# A minibinder against an AraC-type arabinose-binding/dimerisation domain

The binder covered an exposed strand edge near the N-terminus of the target, an AraC-type arabinose-binding/dimerisation domain-containing protein, together with a neighbouring loop rich in aromatic residues.

Target sequence: MSNWVNVTQDKSTGIELIHAHFKGFAYDPHLHSSYLIGVTELGHQQFNCRKKIIDSYQGQTFMLEPEEVHDGNAPDPLGFTYKMMHLDPAWLKKSYEGIFNEPIELAIESTLRSDPQLSHLILSTYNILNNNESQLMKDTYLDLLLENLGNTPIFN

Starting binder, 72 residues: MTEEERIQKELRPYTRRLMPITDEVTMNVNIEGKKFRLYKRFDRSSGKTLITITEIETGETREYDAEDFLNQ

Predicted structure:
Amino acid sequence: MSNWVNVTQDKSTGIELIHAHFKGFAYDPHLHSSYLIGVTELGHQQFNCRKKIIDSYQGQTFMLEPEEVHDGNAPDPLGFTYKMMHLDPAWLKKSYEGIFNEPIELAIESTLRSDPQLSHLILSTYNILNNNESQLMKDTYLDLLLENLGNTPIFN
Amino acid sequence: MTEEERIQKELRPYTRRLMPITDEVTMNVNIEGKKFRLYKRFDRSSGKTLITITEIETGETREYDAEDFLNQ
């Protein structure tokens, strides 16, 4: 019925978990200091980013780098729902160093991706963190997620 | 600083995150095991953006001018 946002934080990583629903004009232009990694769970979300109009439909992944200005609206009167994680750049760089023995800065080549396997991994990781599953499960899914976020060659 | 002042300080970033949202919105947030509900809307009679903060466990509810709250 109305717009809602649920925010929680995974204590072990500091990752913020956001589950939200919007109708109409959802957001004015704004930005964040974190990476935004999310999936449109239901409906159709539209936003401007990188001077392009992005149309993200159910099952599509959207990813933004820190400090990227974006807005948001729902062209469909039923609105849209998404799940999203805020990843701190310093944490991410340190995490990549732990996985690949190199400090890697994640670069987001495309704001929108149609990749069902990646979308499933993002949603699964979100749920693992949000349900406070075992540390083994969290570590496993986070490693898988970080290994699959970029299209760029992973170190060496 | 009081517990109440500390909680308000921690809720301020979440309130700021609501400001780009153009229509009314409810945000649920958990801070150190305490659950809060933030309800942001535009009040046409006063011309102000208002935020209602409710601590879920106690039902304690307070209303603020969002700009005043953010400038603390």

The binder's first strand paired with target Asn3, Val5 and Val7 through the backbone of Thr26 and Asn28. The preceding binder loop lay against target Phe22 and the stretch from Phe25 to Tyr27. From the first helix, binder Tyr14 reached target Val7, and binder Arg17 met target Glu16. All structures were predicted, and every verdict on binding was computed from them rather than measured. Each mutant was compared with its parent, the best design up to that point.

1. V25M came out far behind in the prediction. Binder Val25, in the first strand, had rested against target Asn3 and Trp4, whereas the methionine mutant could not be placed on the target with confidence. A flexible side chain may have supported this end of the strand less well than the β-branched valine.

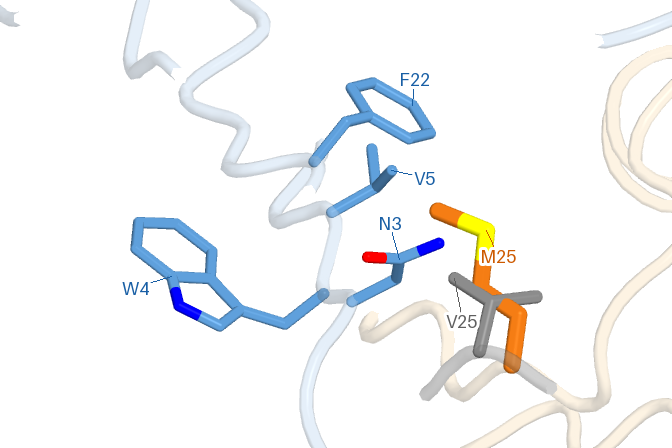
V25M, with the old side chain in gray, the new one in orange, and target Asn3, Trp4, Val5 and Phe22 in blue. Dashes in these pictures mark polar contacts in a single prediction; a bond that most other predictions lack is treated as absent in the text.

2. N28F left predicted affinity about where it was, and the parent was retained. Phenylalanine gave up the hydrogen bond from binder Asn28 to target Asn6 but preserved the backbone pairing with target Val5 and Val7. This strand position seemed to contribute mainly through its main chain.

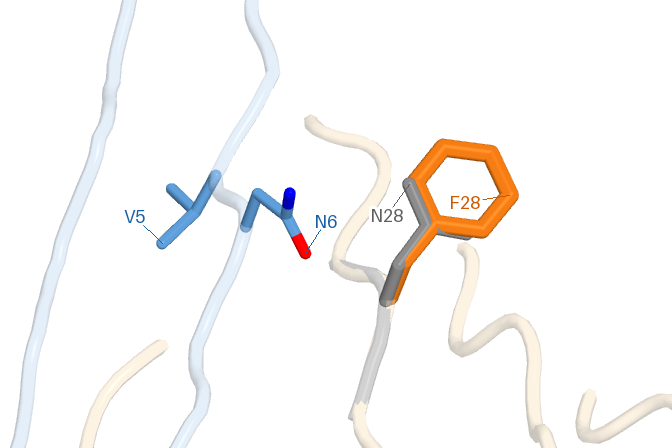
N28F beside target Val5 and Asn6.

3. V25S was a poorer predicted binder. Serine made no lasting contact where valine had met target Asn3 and Trp4, and binder Glu24 lost its backbone hydrogen bond to target Asn3. A new backbone bond farther along, between binder Asn30 and target Val7, apparently did not compensate for the loosened start of the strand.

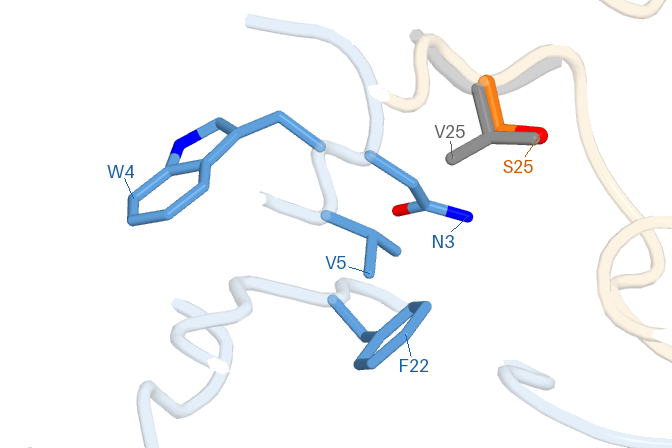
V25S with target Asn3, Trp4, Val5 and Phe22.

4. V29T was expected to enhance affinity and became the parent. Binder Val29, also in the first strand, had only grazed target Val7. Threonine has nearly the same shape but carries a hydroxyl, and it hydrogen-bonded to that residue's backbone, plausibly securing the strand pairing. Binder Thr22 also gained hydrogen bonds to the backbone and side chain of target Asp28, so the benefit need not have been purely local.

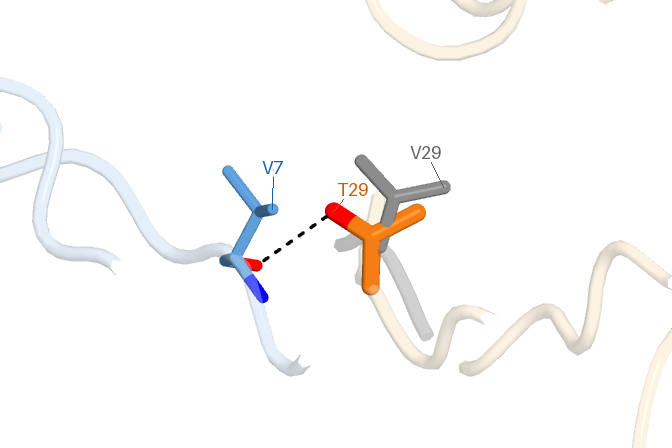
V29T next to target Val7.

5. V25E was expected to reduce affinity greatly. The contacts of binder Val25 with target Asn3 and Trp4 gave way to a complex too uncertain to interpret. The cost of stripping water from a carboxylate at a formerly nonpolar contact was one possible cause.

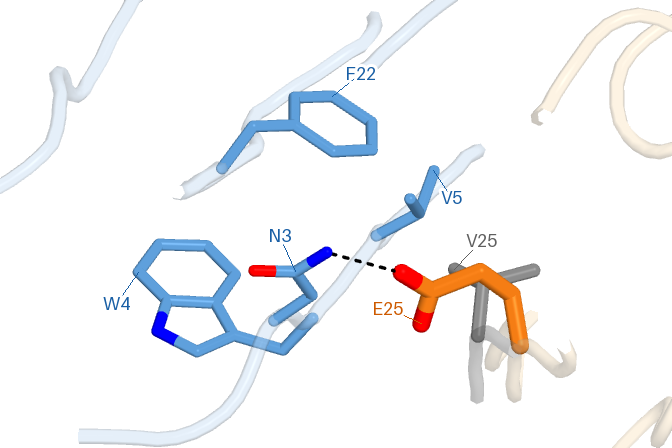
V25E alongside target Asn3, Trp4, Val5 and Phe22.

6. V25R made a much poorer predicted binder. Again no reliable binding mode emerged once the valine against target Asn3 and Trp4 was gone. Since both charges fared badly, the difficulty probably lay in a flexible, polar side chain, whatever its sign.

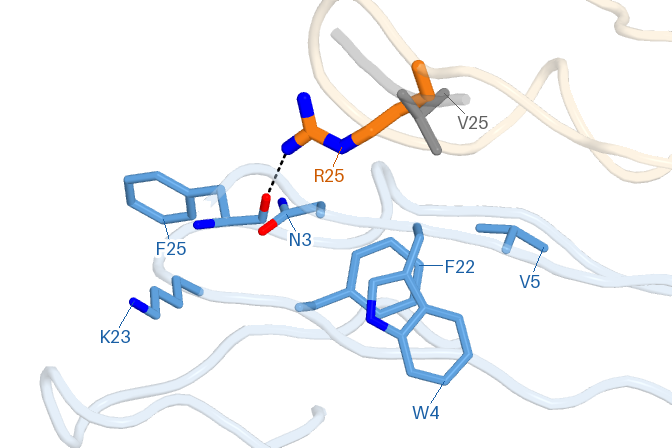
V25R among target Asn3, Trp4, Val5, Phe22, Lys23 and Phe25.

7. I21Y fell far behind the parent in the prediction. Binder Ile21, in the loop, had nestled against target Phe22 and Tyr27. Tyrosine kept both partners and also reached target Val5, while binder Thr22 lost its hydrogen bonds to target Asp28 and leaned on target Tyr27. The ring may have been too bulky for the loop to seat well, despite the added contacts.

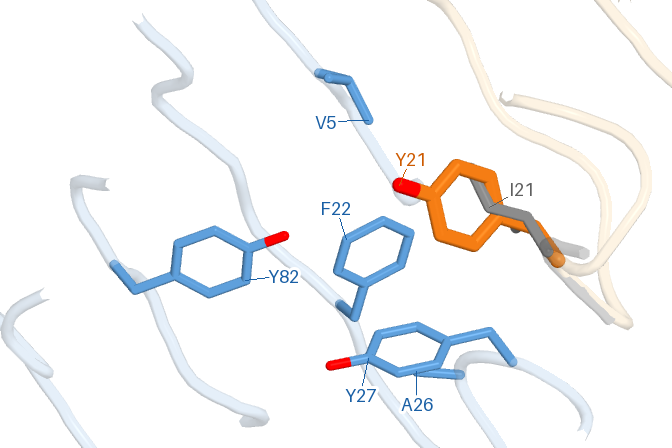
I21Y with target Val5, Phe22, Ala26, Tyr27 and Tyr82.

8. T22F lowered predicted affinity. Like threonine, the phenylalanine in the binder loop touched target Phe25 and shared a backbone hydrogen bond with target Ala26, but the bonds to target Asp28 disappeared. The larger side chain found no new partner, so it seemed to offer nothing in exchange.

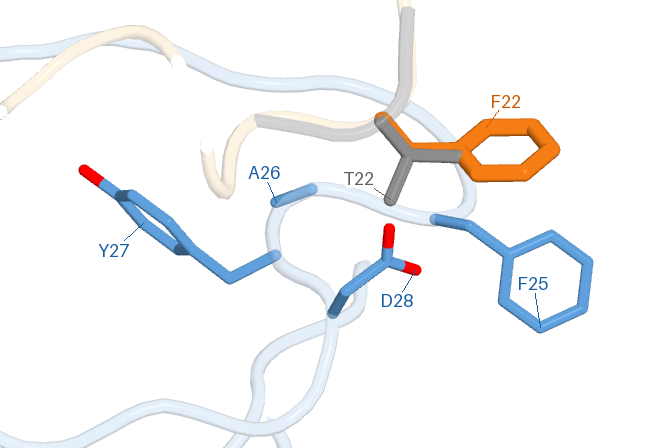
T22F beside target Phe25, Ala26, Tyr27 and Asp28.

9. R17T came out behind in the prediction. The salt bridge from binder Arg17 to target Glu16 was lost, and threonine made no persistent contact, although binder Pro20 newly touched target Tyr27. Either the missing ion pair or a short, β-branched residue ill suited to the first helix could have been responsible, and this mutant could not distinguish them.

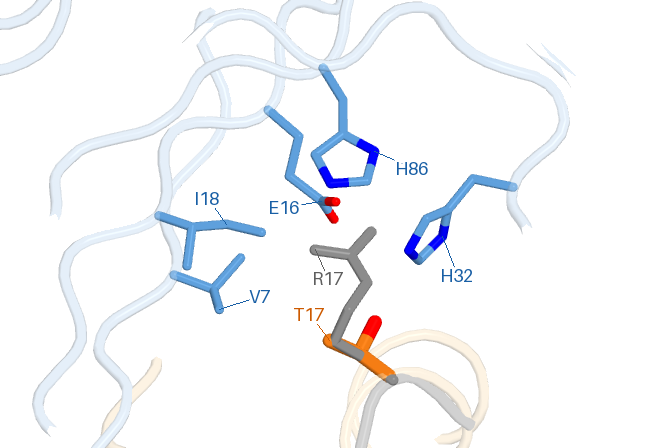
R17T with target Val7, Glu16, Ile18, His32 and His86.

10. I21V gave a better predicted binder and was carried forward. Valine, one carbon smaller, still met target Phe22 and Tyr27. Binder Thr22 exchanged its hydrogen bonds to target Asp28 for close contact with target Tyr27 and Asp28. Those bonds had also vanished with I21Y, so their loss could not explain the opposite outcomes. More likely, a compact side chain fitted this aromatic surface better.

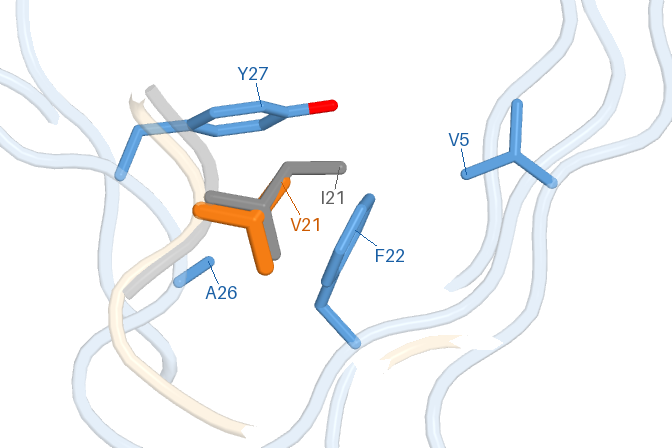
I21V alongside target Val5, Phe22, Ala26 and Tyr27.

11. V25S, now on the I21V/V29T parent, was expected to reduce affinity sharply. Without valine against target Asn3 and Trp4, the binder this time had no dependable placement. The gains elsewhere had evidently not made a small polar residue acceptable here.

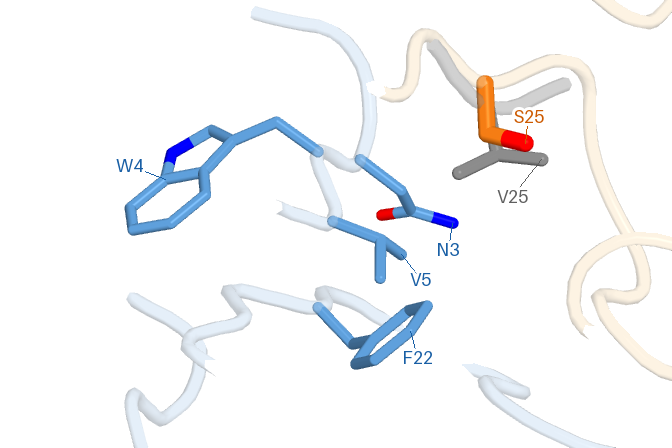
V25S near target Asn3, Trp4, Val5 and Phe22.

12. M27L was a far poorer predicted binder. Met27, in the middle of the binder's paired strand, had spanned target Val5 and Val7, while leucine reached only Val5. The loop changed too: binder Val21 picked up target Phe25, but binder Thr22 lost its hydrogen bond to that residue's backbone and its contacts with target Tyr27 and Asp28. Hydrophobicity alone appeared insufficient without methionine's unbranched reach.

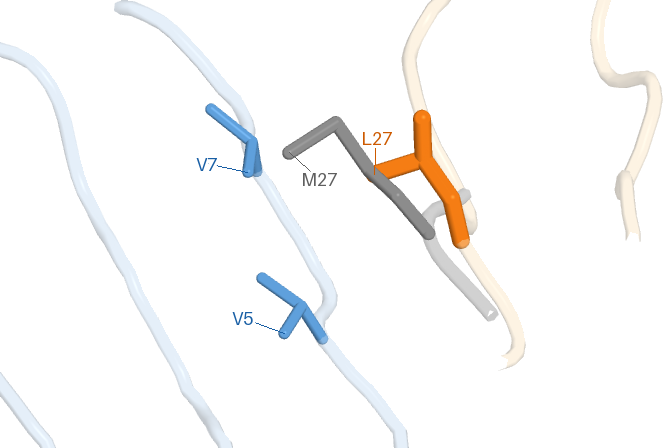
M27L opposite target Val5 and Val7.

13. T22P came out ahead in the prediction and joined the parent. Binder Thr22 had hydrogen-bonded to the backbone of target Phe25 and Ala26 and touched target Tyr27 and Asp28. Proline gave up those bonds and lay against target Phe25 and Tyr27. Its ring often sits well beside aromatic residues and restricts the backbone, so it may have held the loop in a suitable shape.

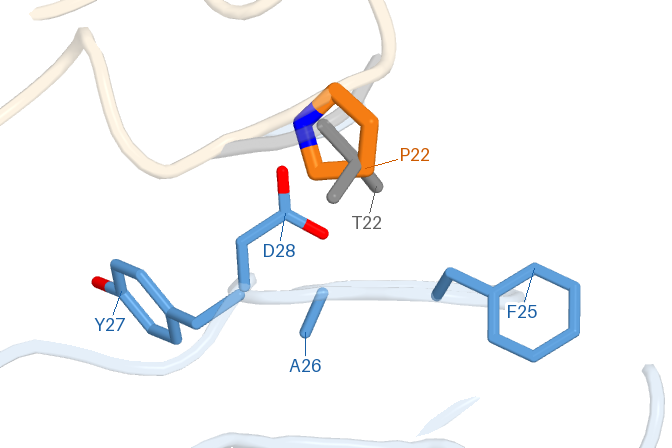
T22P with target Phe25, Ala26, Tyr27 and Asp28.

14. R17E finished about level with the parent in the prediction and was not kept. The salt bridge to target Glu16 became a close approach of like charges, so the contacts did not explain the result. The ion pair seemed dispensable, at least in this parent. Glutamate and arginine both favor helices more than threonine does, which might account for the difference from R17T.

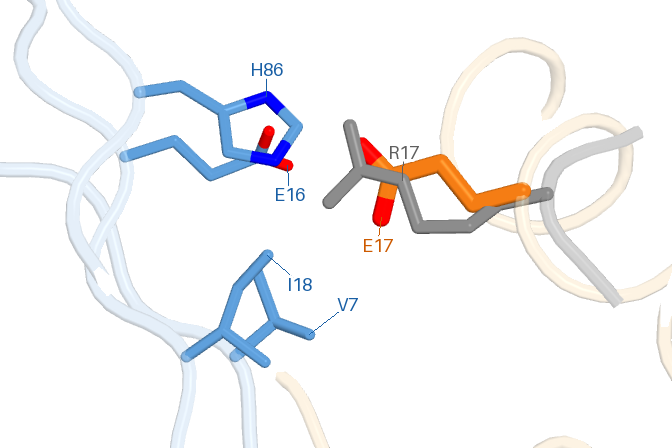
R17E beside target Val7, Glu16, Ile18 and His86.

15. V25W made little difference to predicted affinity, and valine stayed. In this parent, binder Val25 touched target Asn3, Trp4 and Phe22, of which tryptophan retained only Asn3. Meanwhile binder Tyr14 gained contact with target Glu16, and binder Arg17 hydrogen-bonded to target His32 and His86, perhaps offsetting the loss. Tryptophan, like valine, is hydrophobic and at home in strands, which may have set it apart from the earlier replacements.

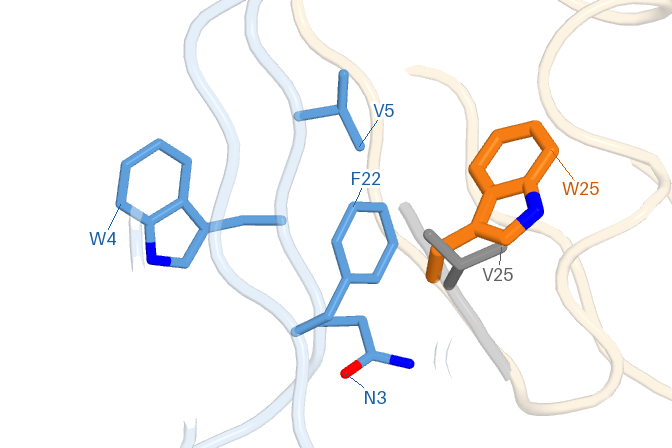
V25W among target Asn3, Trp4, Val5 and Phe22.

16. P20Y was expected to enhance affinity and was adopted. At the end of the binder's first helix, tyrosine kept proline's backbone hydrogen bond with target Asp28 and its contact with target His30. The unchanged partners left the gain unexplained, though an aromatic ring could have offered the histidine a broader face.

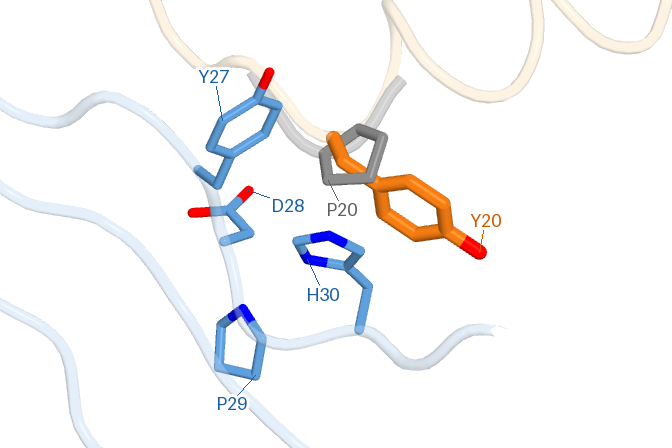
P20Y with target Tyr27, Asp28, Pro29 and His30.

17. M27K ended far behind in the prediction. Binder Met27 had covered target Val5 and Val7, and with lysine no trustworthy complex was obtained. Lysine is also long and unbranched, but its charged tip was presumably unwelcome on that nonpolar surface. Together with M27L, this suggested a need for both reach and hydrophobicity.

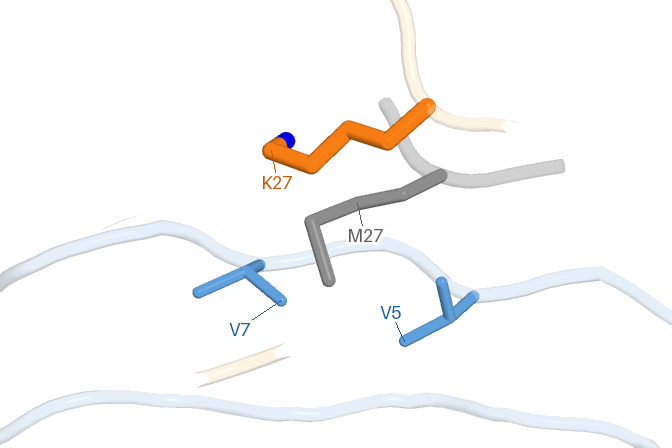
M27K next to target Val5 and Val7.

The best design was mutant 16, which carried P20Y/I21V/T22P/V29T. It was a far better predicted binder than the starting design, and its interface was modelled with confidence.

Final binder: MTEEERIQKELRPYTRRLMYVPDEVTMNTNIEGKKFRLYKRFDRSSGKTLITITEIETGETREYDAEDFLNQ

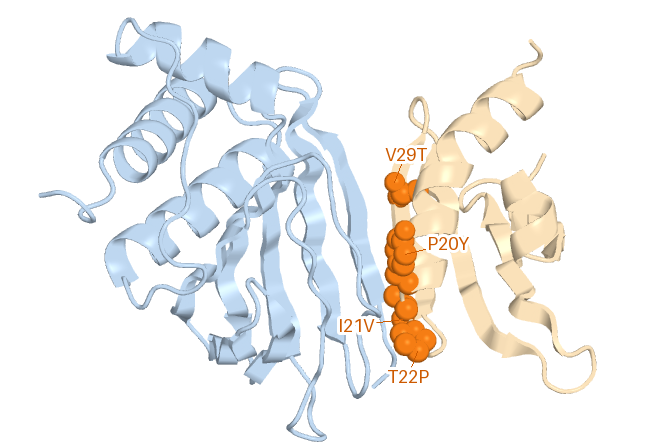
The whole final complex, with the target in pale blue, the binder in pale orange and the side chains of P20Y/I21V/T22P/V29T as orange spheres.

The predictions favored a binder strand, residues 25 to 29, running along the target edge from Asn3 to Val7. Binder position 25 suited valine and tolerated tryptophan, while serine, methionine, glutamate and arginine were residues to avoid. Position 27 called for methionine's long, nonpolar side chain across target Val5 and Val7, and neither leucine nor lysine could substitute. Position 28 seemed to work mostly through its backbone, and position 29 benefited from a threonine able to hydrogen-bond to the target main chain.

Against the target's aromatic patch, the predictions preferred compact, nonpolar residues in the binder loop, Val21 and Pro22, and disfavored the bulky aromatics tried at both sites. An aromatic ring was instead welcome at binder position 20, beside target His30. Earlier in that helix, binder Tyr14 stayed against target Val7 but was never varied, and position 17 appeared to favor a long, helix-compatible side chain over threonine, with no clear preference for the sign of its charge.